# Mutating a nanobody against the bacterial UPF0434 protein DCL12_06650

Target sequence: MSLAPALKALLVCPLCKGEVDIREVDREIWCRADGLAFPIRDDIPVMLADEARTLTTDERLDRP

Starting nanobody, numbered sequentially: QWQLVESGGGLVQAGGSLRLSCTASGRTDSDYLDGWYRQTAGNEREWVAFIDPNGNTFYADSVKGRFTISRDNAKNTVYLQMNSLKPEDTAVYYCARIRIRGQTGGFDAYWGQGTPVTVSS

The two are predicted to dock like this:
Amino acid sequence: MSLAPALKALLVCPLCKGEVDIREVDREIWCRADGLAFPIRDDIPVMLADEARTLTTDERLDRP
Amino acid sequence: QWQLVESGGGLVQAGGSLRLSCTASGRTDSDYLDGWYRQTAGNEREWVAFIDPNGNTFYADSVKGRFTISRDNAKNTVYLQMNSLKPEDTAVYYCARIRIRGQTGGFDAYWGQGTPVTVSS
Repeated sequence: MSLAPALKALLVCPLCKGEVDIREVDREIWCRADGLAFPIRDDIPVMLADEARTLTTDERLDRP
Repeated sequence: QWQLVESGGGLVQAGGSLRLSCTASGRTDSDYLDGWYRQTAGNEREWVAFIDPNGNTFYADSVKGRFTISRDNAKNTVYLQMNSLKPEDTAVYYCARIRIRGQTGGFDAYWGQGTPVTVSS
């Protein structure tokens, strides 16, 4: 399942306005700068800090 | 905030056409995306089409070339013209309006109640 391209084009972190990492398999959208993972529900990103889980240190630093 | 009302669903033979409408009531002073989703029994909901504030359109691969999304801003109405319908297009179609939260970067989604479409073979 993947997000609609129209929504992907608009995604930024709601806190820092920085780039986010779209984690299609995890059904999450990560802001590594702020350490937040935002959920996707019904193919709609939930870009609310109150709904986000906190990224682990490994997740914040994991780079290909 | 917005109330969305869908219409135009029904029963149609394969190869036929339907036009869905979604009229929003309420304020129209924000940037938003208008779109359509559909859901079949036993399956997850999937996006079908979107139109952005600039009029750019986006389609799922399964409907490209057959479906056309359009918008009439004067009527606060979005349309989905569905041509060359196939039995696999059978679903409940939902319109959605997604408000873009400018400074926060978030989304608020507003949904209609759904309009059933059945395409018989």

All structures and binding outcomes here are computer predictions rather than measurements.

## Trial 1: L33V

Does predicted binding to the target go down after the binder's L33V mutation?

Result: Yes, it goes down. In the starting design, L33 of the CDR1 loop rests against A6 in a target helix. Valine is shorter and may not reach as well, but the variant cannot be placed reliably on the target, so this is only an inference.

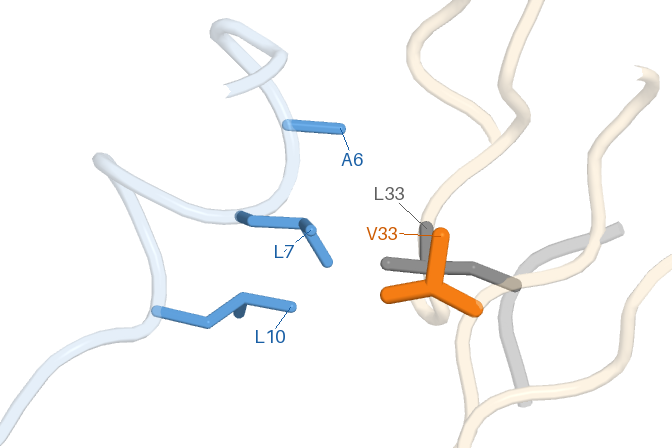
L33V near target A6, L7 and L10, with the old side chain gray, the new one orange and target residues blue. In every panel, a dashed line is a polar contact in that particular model; only those that persist from model to model count as bonds in the text.

## Trial 2: L33I

How does L33I affect the thermodynamic favourability of binding?

Result: It is predicted to go down. The fit against target A6 again gives way to an uncertain structure. Isoleucine matches leucine in size but, like valine, branches next to the backbone, which suggests that shape matters here. The starting design remains the best so far.

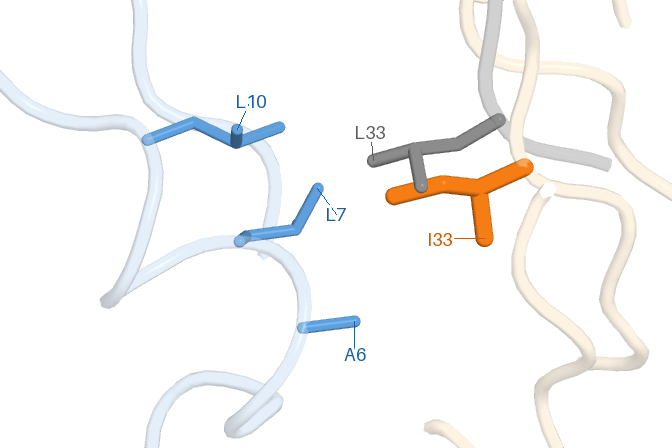
L33I beside target A6, L7 and L10.

## Trial 3: G106Q and A109P

What happens to affinity when G106Q and A109P are introduced into the binder's CDR3 loop?

Result: Predicted affinity rises sharply. G106 only grazes target M47, whereas Q106 lies against target L48. P109 turns alanine's faint touch on target I44 into proper packing.

Both mutations cover hydrophobic surface and may also stiffen the loop, though their contributions cannot be separated. This becomes the best design so far.

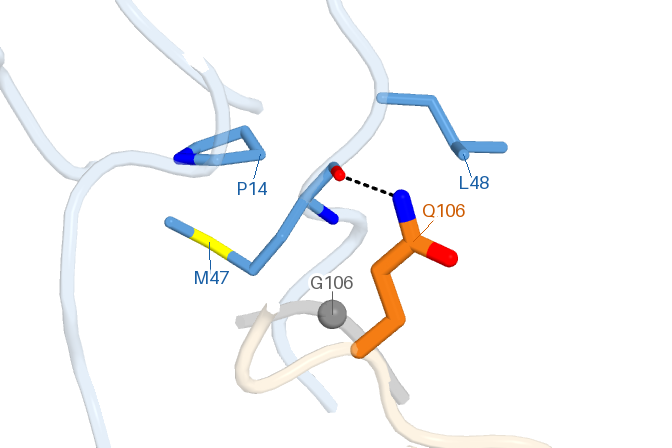
G106Q with target P14, M47 and L48.

## Trial 4: F50W and Q103D

After F50W and Q103D, does binding weaken relative to the best design so far?

Result: Yes, predicted binding weakens greatly. In CDR2, F50 meets target A4 and L7, while W50 keeps only A4, although binder F58 gains target P5. In CDR3, Q103 brushes target V12 and K17, and D103 brushes only K17, forming no salt bridge despite its opposite charge. Either mutation could be responsible, and neither is kept.

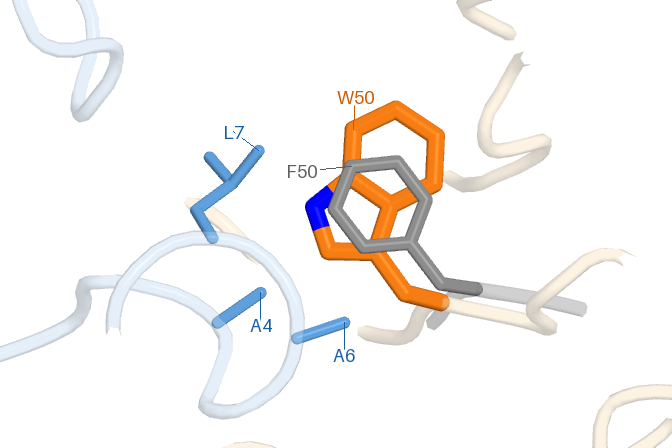
F50W beside target A4, A6 and L7.

## Trial 5: Q103S and F107I

How is the favourability of binding affected by Q103S and F107I?

Result: Computed favourability goes down. The binder's F107 sits among target L7, L10, L11 and P45, a hydrophobic patch where helix meets loops. I107 reaches only L7 and L11, and S103 loses the light touch on target V12.

Binder L33 and I98 gain target L7, and binder Y37 gains target D43, but this apparently does not compensate. The pair is dropped.

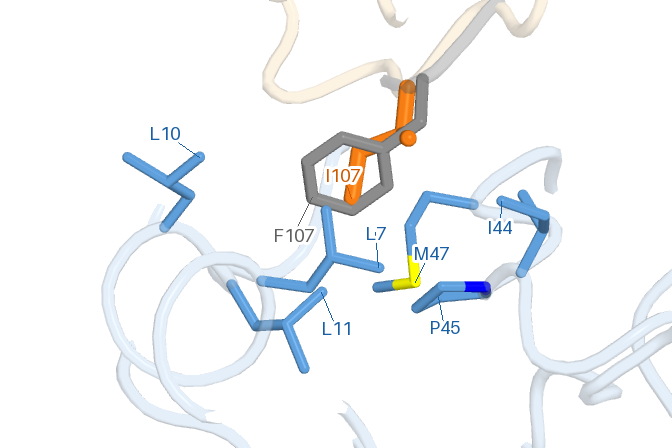
F107I among target L7, L10, L11, I44, P45 and M47.

## Trial 6: G105L and F107L

What happens to affinity when the binder takes G105L and F107L?

Result: Modelled affinity falls steeply. Binder G105 lies just within reach of target L10, V12 and M47, while F107 occupies the hydrophobic patch. The pair adds bulk at one position and removes an aromatic ring at the other. No dependable structure emerges to show which matters more, and both are set aside.

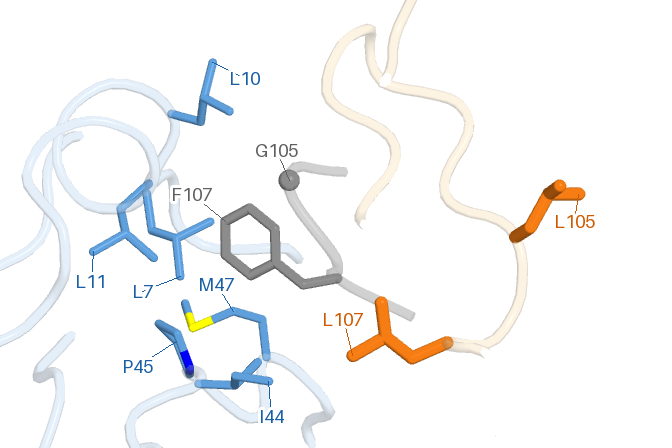
F107L and G105L laid onto the earlier design's pose, near target L7, L10, L11 and M47.

## Trial 7: Q103R and G105L

Does binding go down after Q103R and G105L?

Result: Yes, it is predicted to go down a long way. Binder Q103 and G105 make only glancing contacts, including with target V12, and the variant's position on the target is uncertain. G105L is shared with the previous trial, which casts suspicion on it, but it is not tested alone. Neither mutation is carried forward.

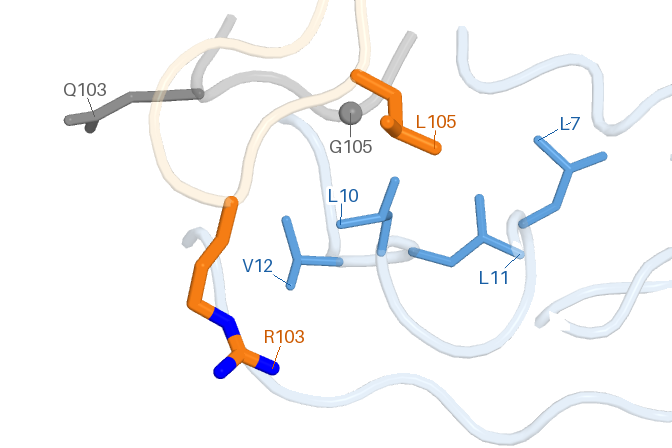
G105L and Q103R with target L7, L10, L11 and V12.

## Trial 8: F107W

How does F107W change the thermodynamic favourability of binding?

Result: Predicted favourability drops heavily. Phenylalanine nestles against target L7, L10, L11 and P45, but tryptophan yields no trustworthy arrangement. Its double ring may be too large for the space, so being aromatic seems insufficient. The binder keeps F107.

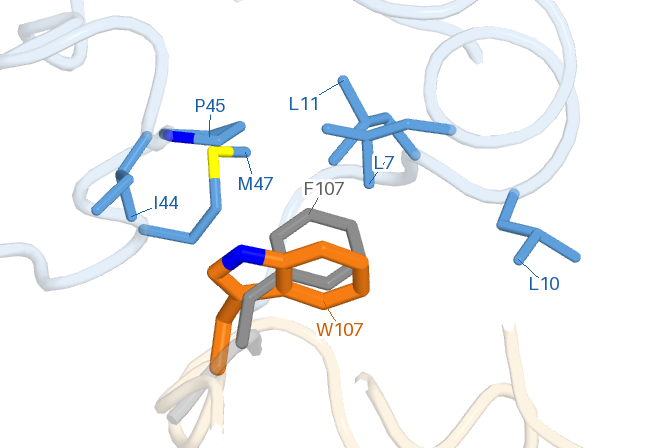
F107W among target L7, L10, L11, I44, P45 and M47.

## Trial 9: G102R

What happens to affinity when G102R is introduced into CDR3?

Result: Predicted affinity rises. Glycine has no lasting contact with the target, whereas arginine just reaches target L10, and binder F107 now also meets target M47. Since arginine's own contact is so light, the benefit may come from how the loop settles. G102R joins the best design so far.

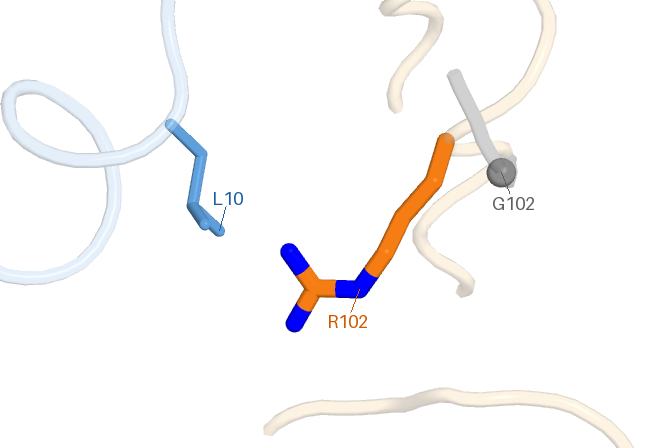
G102R near target L10.

## Trial 10: F107Y

After the F107Y mutation, does binding weaken?

Result: Yes, modelled binding is much weaker. Tyrosine retains the packing against target L7, L10, L11, P45 and M47, and adds a hydrogen bond to the backbone of L7, so the contacts do not explain the loss. Perhaps burying its hydroxyl costs more than the bond repays. F107 stays.

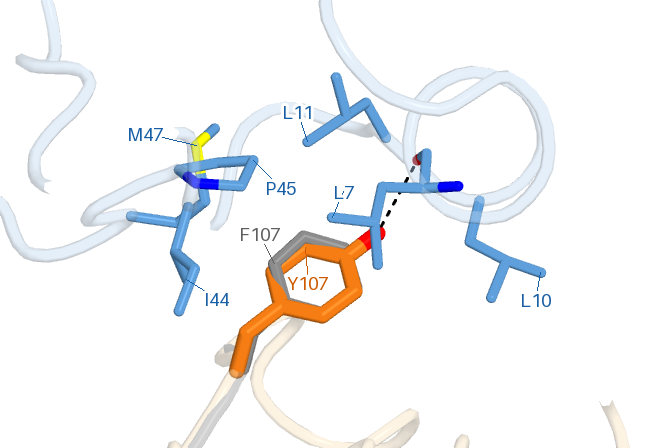
F107Y with target L7, L10, L11, I44, P45 and M47.

## Trial 11: F107I

How is the favourability of binding affected by F107I on its own?

Result: It is computed to go down. Of the target patch that phenylalanine covers, isoleucine holds only P45. Binder L33 and I98 again pick up target L7, and binder Y37 picks up target D43, but the smaller side chain seems unable to replace a broad, flat ring. The mutation is not kept.

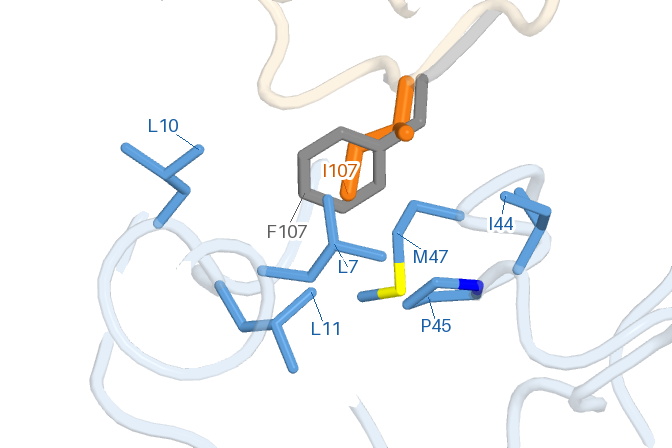
F107I beside target L7, L10, L11, I44, P45 and M47.

## Trial 12: T104M and G105V

What becomes of affinity with T104M and G105V in CDR3?

Result: Predicted affinity falls sharply. T104 only skims target P14, whereas M104 presses on target L10 and forms a hydrogen bond with it, backbone to backbone. V105 trades glycine's faint contacts with target V12 and M47 for packing against P14 and K17.

Binder L33 and Y37 also gain contacts, but I98 and W111 lose target I44, and binder Q106 loses target L48. The local gains may pull the binder away from these hydrophobic anchors. Both mutations are dropped.

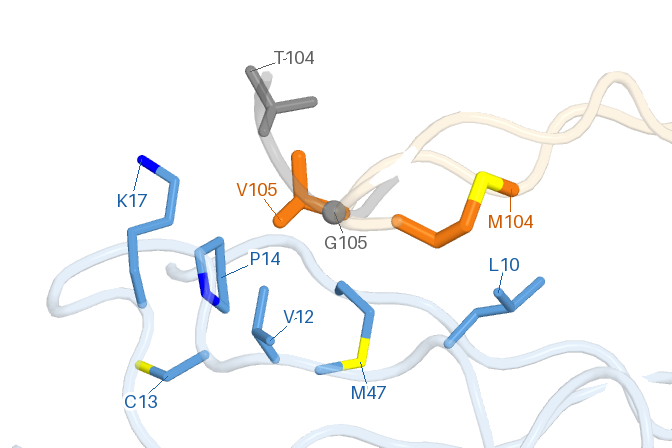
G105V and T104M with target L10, V12, C13, P14, K17 and M47.

## Trial 13: F58L

Does binding go down after F58L in CDR2?

Result: Yes, predicted binding goes down. Leucine still lies against target A6, as phenylalanine does, but the binder's framework residue W47 loses its contact with target D43. The larger ring may help hold this side of the interface in place. F58 is retained.

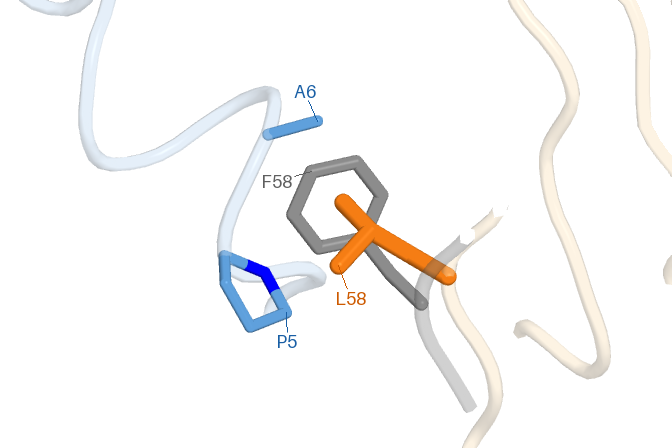
F58L beside target P5 and A6.

## Trial 14: T104G

How does T104G affect the thermodynamic favourability of binding?

Result: Modelled favourability declines. Threonine's glancing contact with target P14 is replaced by similarly faint ones with target V12 and K17, which explains little. Glycine may make CDR3 more flexible and so more costly to order on binding. The binder keeps T104.

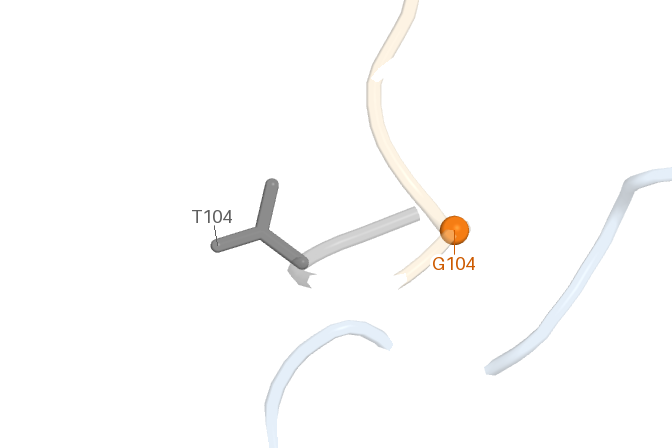
T104G with the old binder laid onto the new pose and no target residue near enough to draw.

## Trial 15: R102K

What happens to affinity when R102K is introduced into the binder?

Result: Affinity is predicted to fall. Lysine preserves the positive charge but loses arginine's light touch on target L10. Charge alone therefore seems insufficient, and arginine's longer reach or flat guanidinium group may be what counts. R102 stays.

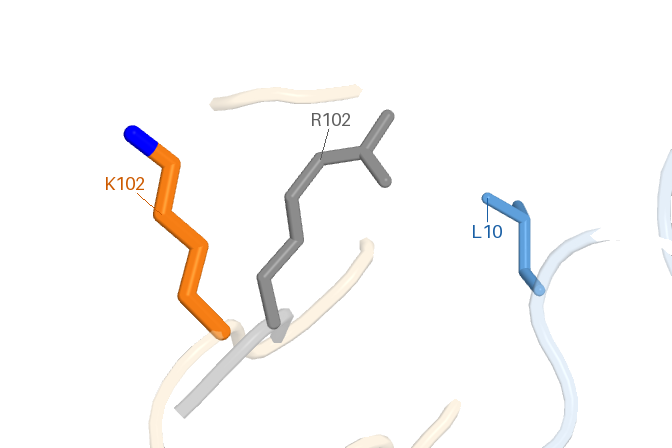
R102K near target L10.

## Trial 16: F50I and G105H

After F50I and G105H, does binding to the target go down?

Result: No, predicted binding goes up instead. Where G105 merely grazes target V12 and M47, H105 settles against target V12, P14 and K17. I50 keeps target A4 and gives up L7, which binder L33 takes over. Binder Y37 and W47 gain target D43 and L3, respectively.

Histidine's flat, polar ring may suit this partly charged loop surface better than leucine or valine, although no trial changes position 105 alone. Both mutations enter the best design so far.

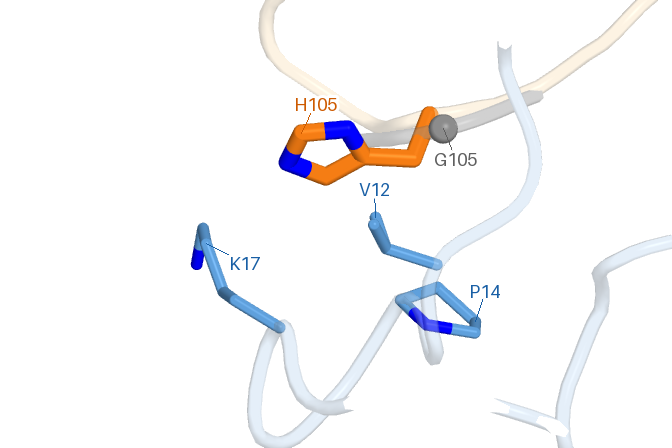
G105H with target V12, P14 and K17.

## Trial 17: F107Y and P109E

How is the favourability of binding affected by F107Y and P109E?

Result: It is predicted to drop steeply. Beforehand, binder F107 covers the hydrophobic patch and P109 leans on target I44. Afterwards, the complex cannot be modelled with confidence. A charged glutamate is plausibly a poor partner for isoleucine, but F107Y already does badly alone, so the role of P109E is unclear. Neither is kept.

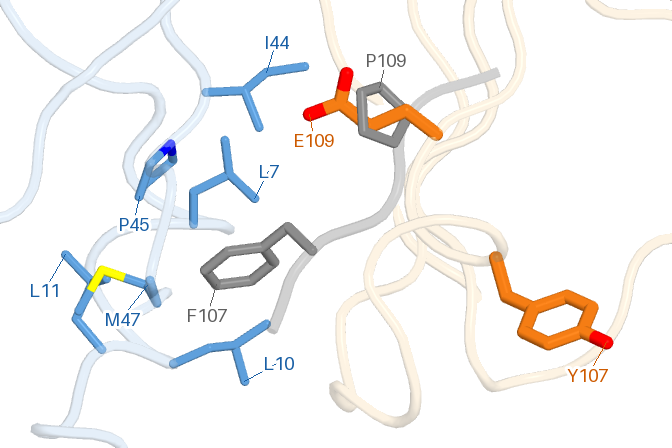
F107Y and P109E laid onto the earlier design's pose, near target L7, L10, L11, I44, P45 and M47.

## Trial 18: Q106F and F107Y

What happens to affinity when the binder takes Q106F and F107Y?

Result: Computed affinity falls greatly. F106 meets target L48 as glutamine does, and Y107 again keeps its packing while hydrogen bonding to the backbone of target L7. Elsewhere, binder Y37 loses target D43 and binder H105 loses target P14. Tyrosine is the likelier cause, given its effect alone, and both mutations are discarded.

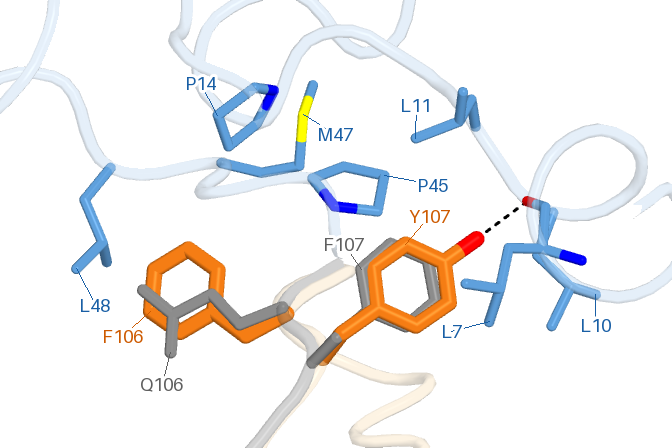
F107Y and Q106F with target L7, L10, L11, P14, P45, M47 and L48.

## The best design: F50I, G102R, G105H, G106Q and A109P

The design from trial 16 is the best overall. It is predicted to bind far better than the starting nanobody, and its interface is modelled with confidence.

Final sequence: QWQLVESGGGLVQAGGSLRLSCTASGRTDSDYLDGWYRQTAGNEREWVAIIDPNGNTFYADSVKGRFTISRDNAKNTVYLQMNSLKPEDTAVYYCARIRIRRQTHQFDPYWGQGTPVTVSS

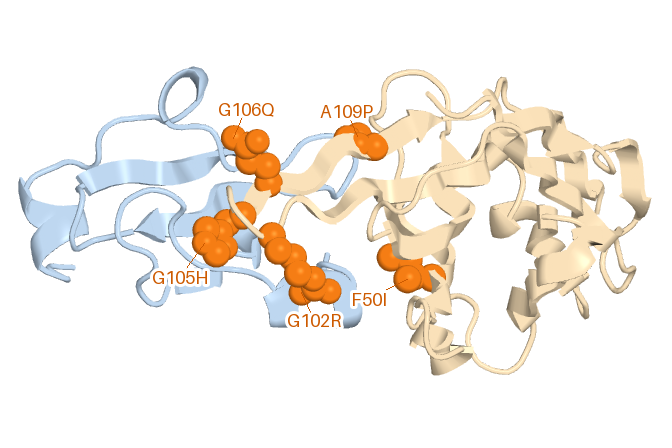
The whole final complex, with the target pale blue, the binder pale orange and side chains that differ from the start as orange spheres.

## What this target wants from a binder

The predictions favour a largely hydrophobic interface built around binder F107, which covers target L7, L10, L11, P45 and M47. Along the target helix, they prefer leucine at binder position 33 and phenylalanine at 58, with W47, I50 and I100 adding nonpolar contact on or beside it.

Binder Y37, I98, P109 and W111 surround target I44. Nearby, the binder's framework supplies polar contacts, including a salt bridge from R45 to target D42, though no trial tests their importance. In CDR3, the favoured combination is arginine at 102, threonine at 104, histidine at 105, glutamine at 106 and proline at 109, with the last three supported only by paired mutations.

The predictions argue against tyrosine, tryptophan or isoleucine at binder position 107, valine or isoleucine at 33, leucine at 58, lysine at 102 and glycine at 104. Leucine and valine at 105 are suspect too. Extra contacts deserve caution when they bury a polar group or come at the expense of packing on target I44 and L48.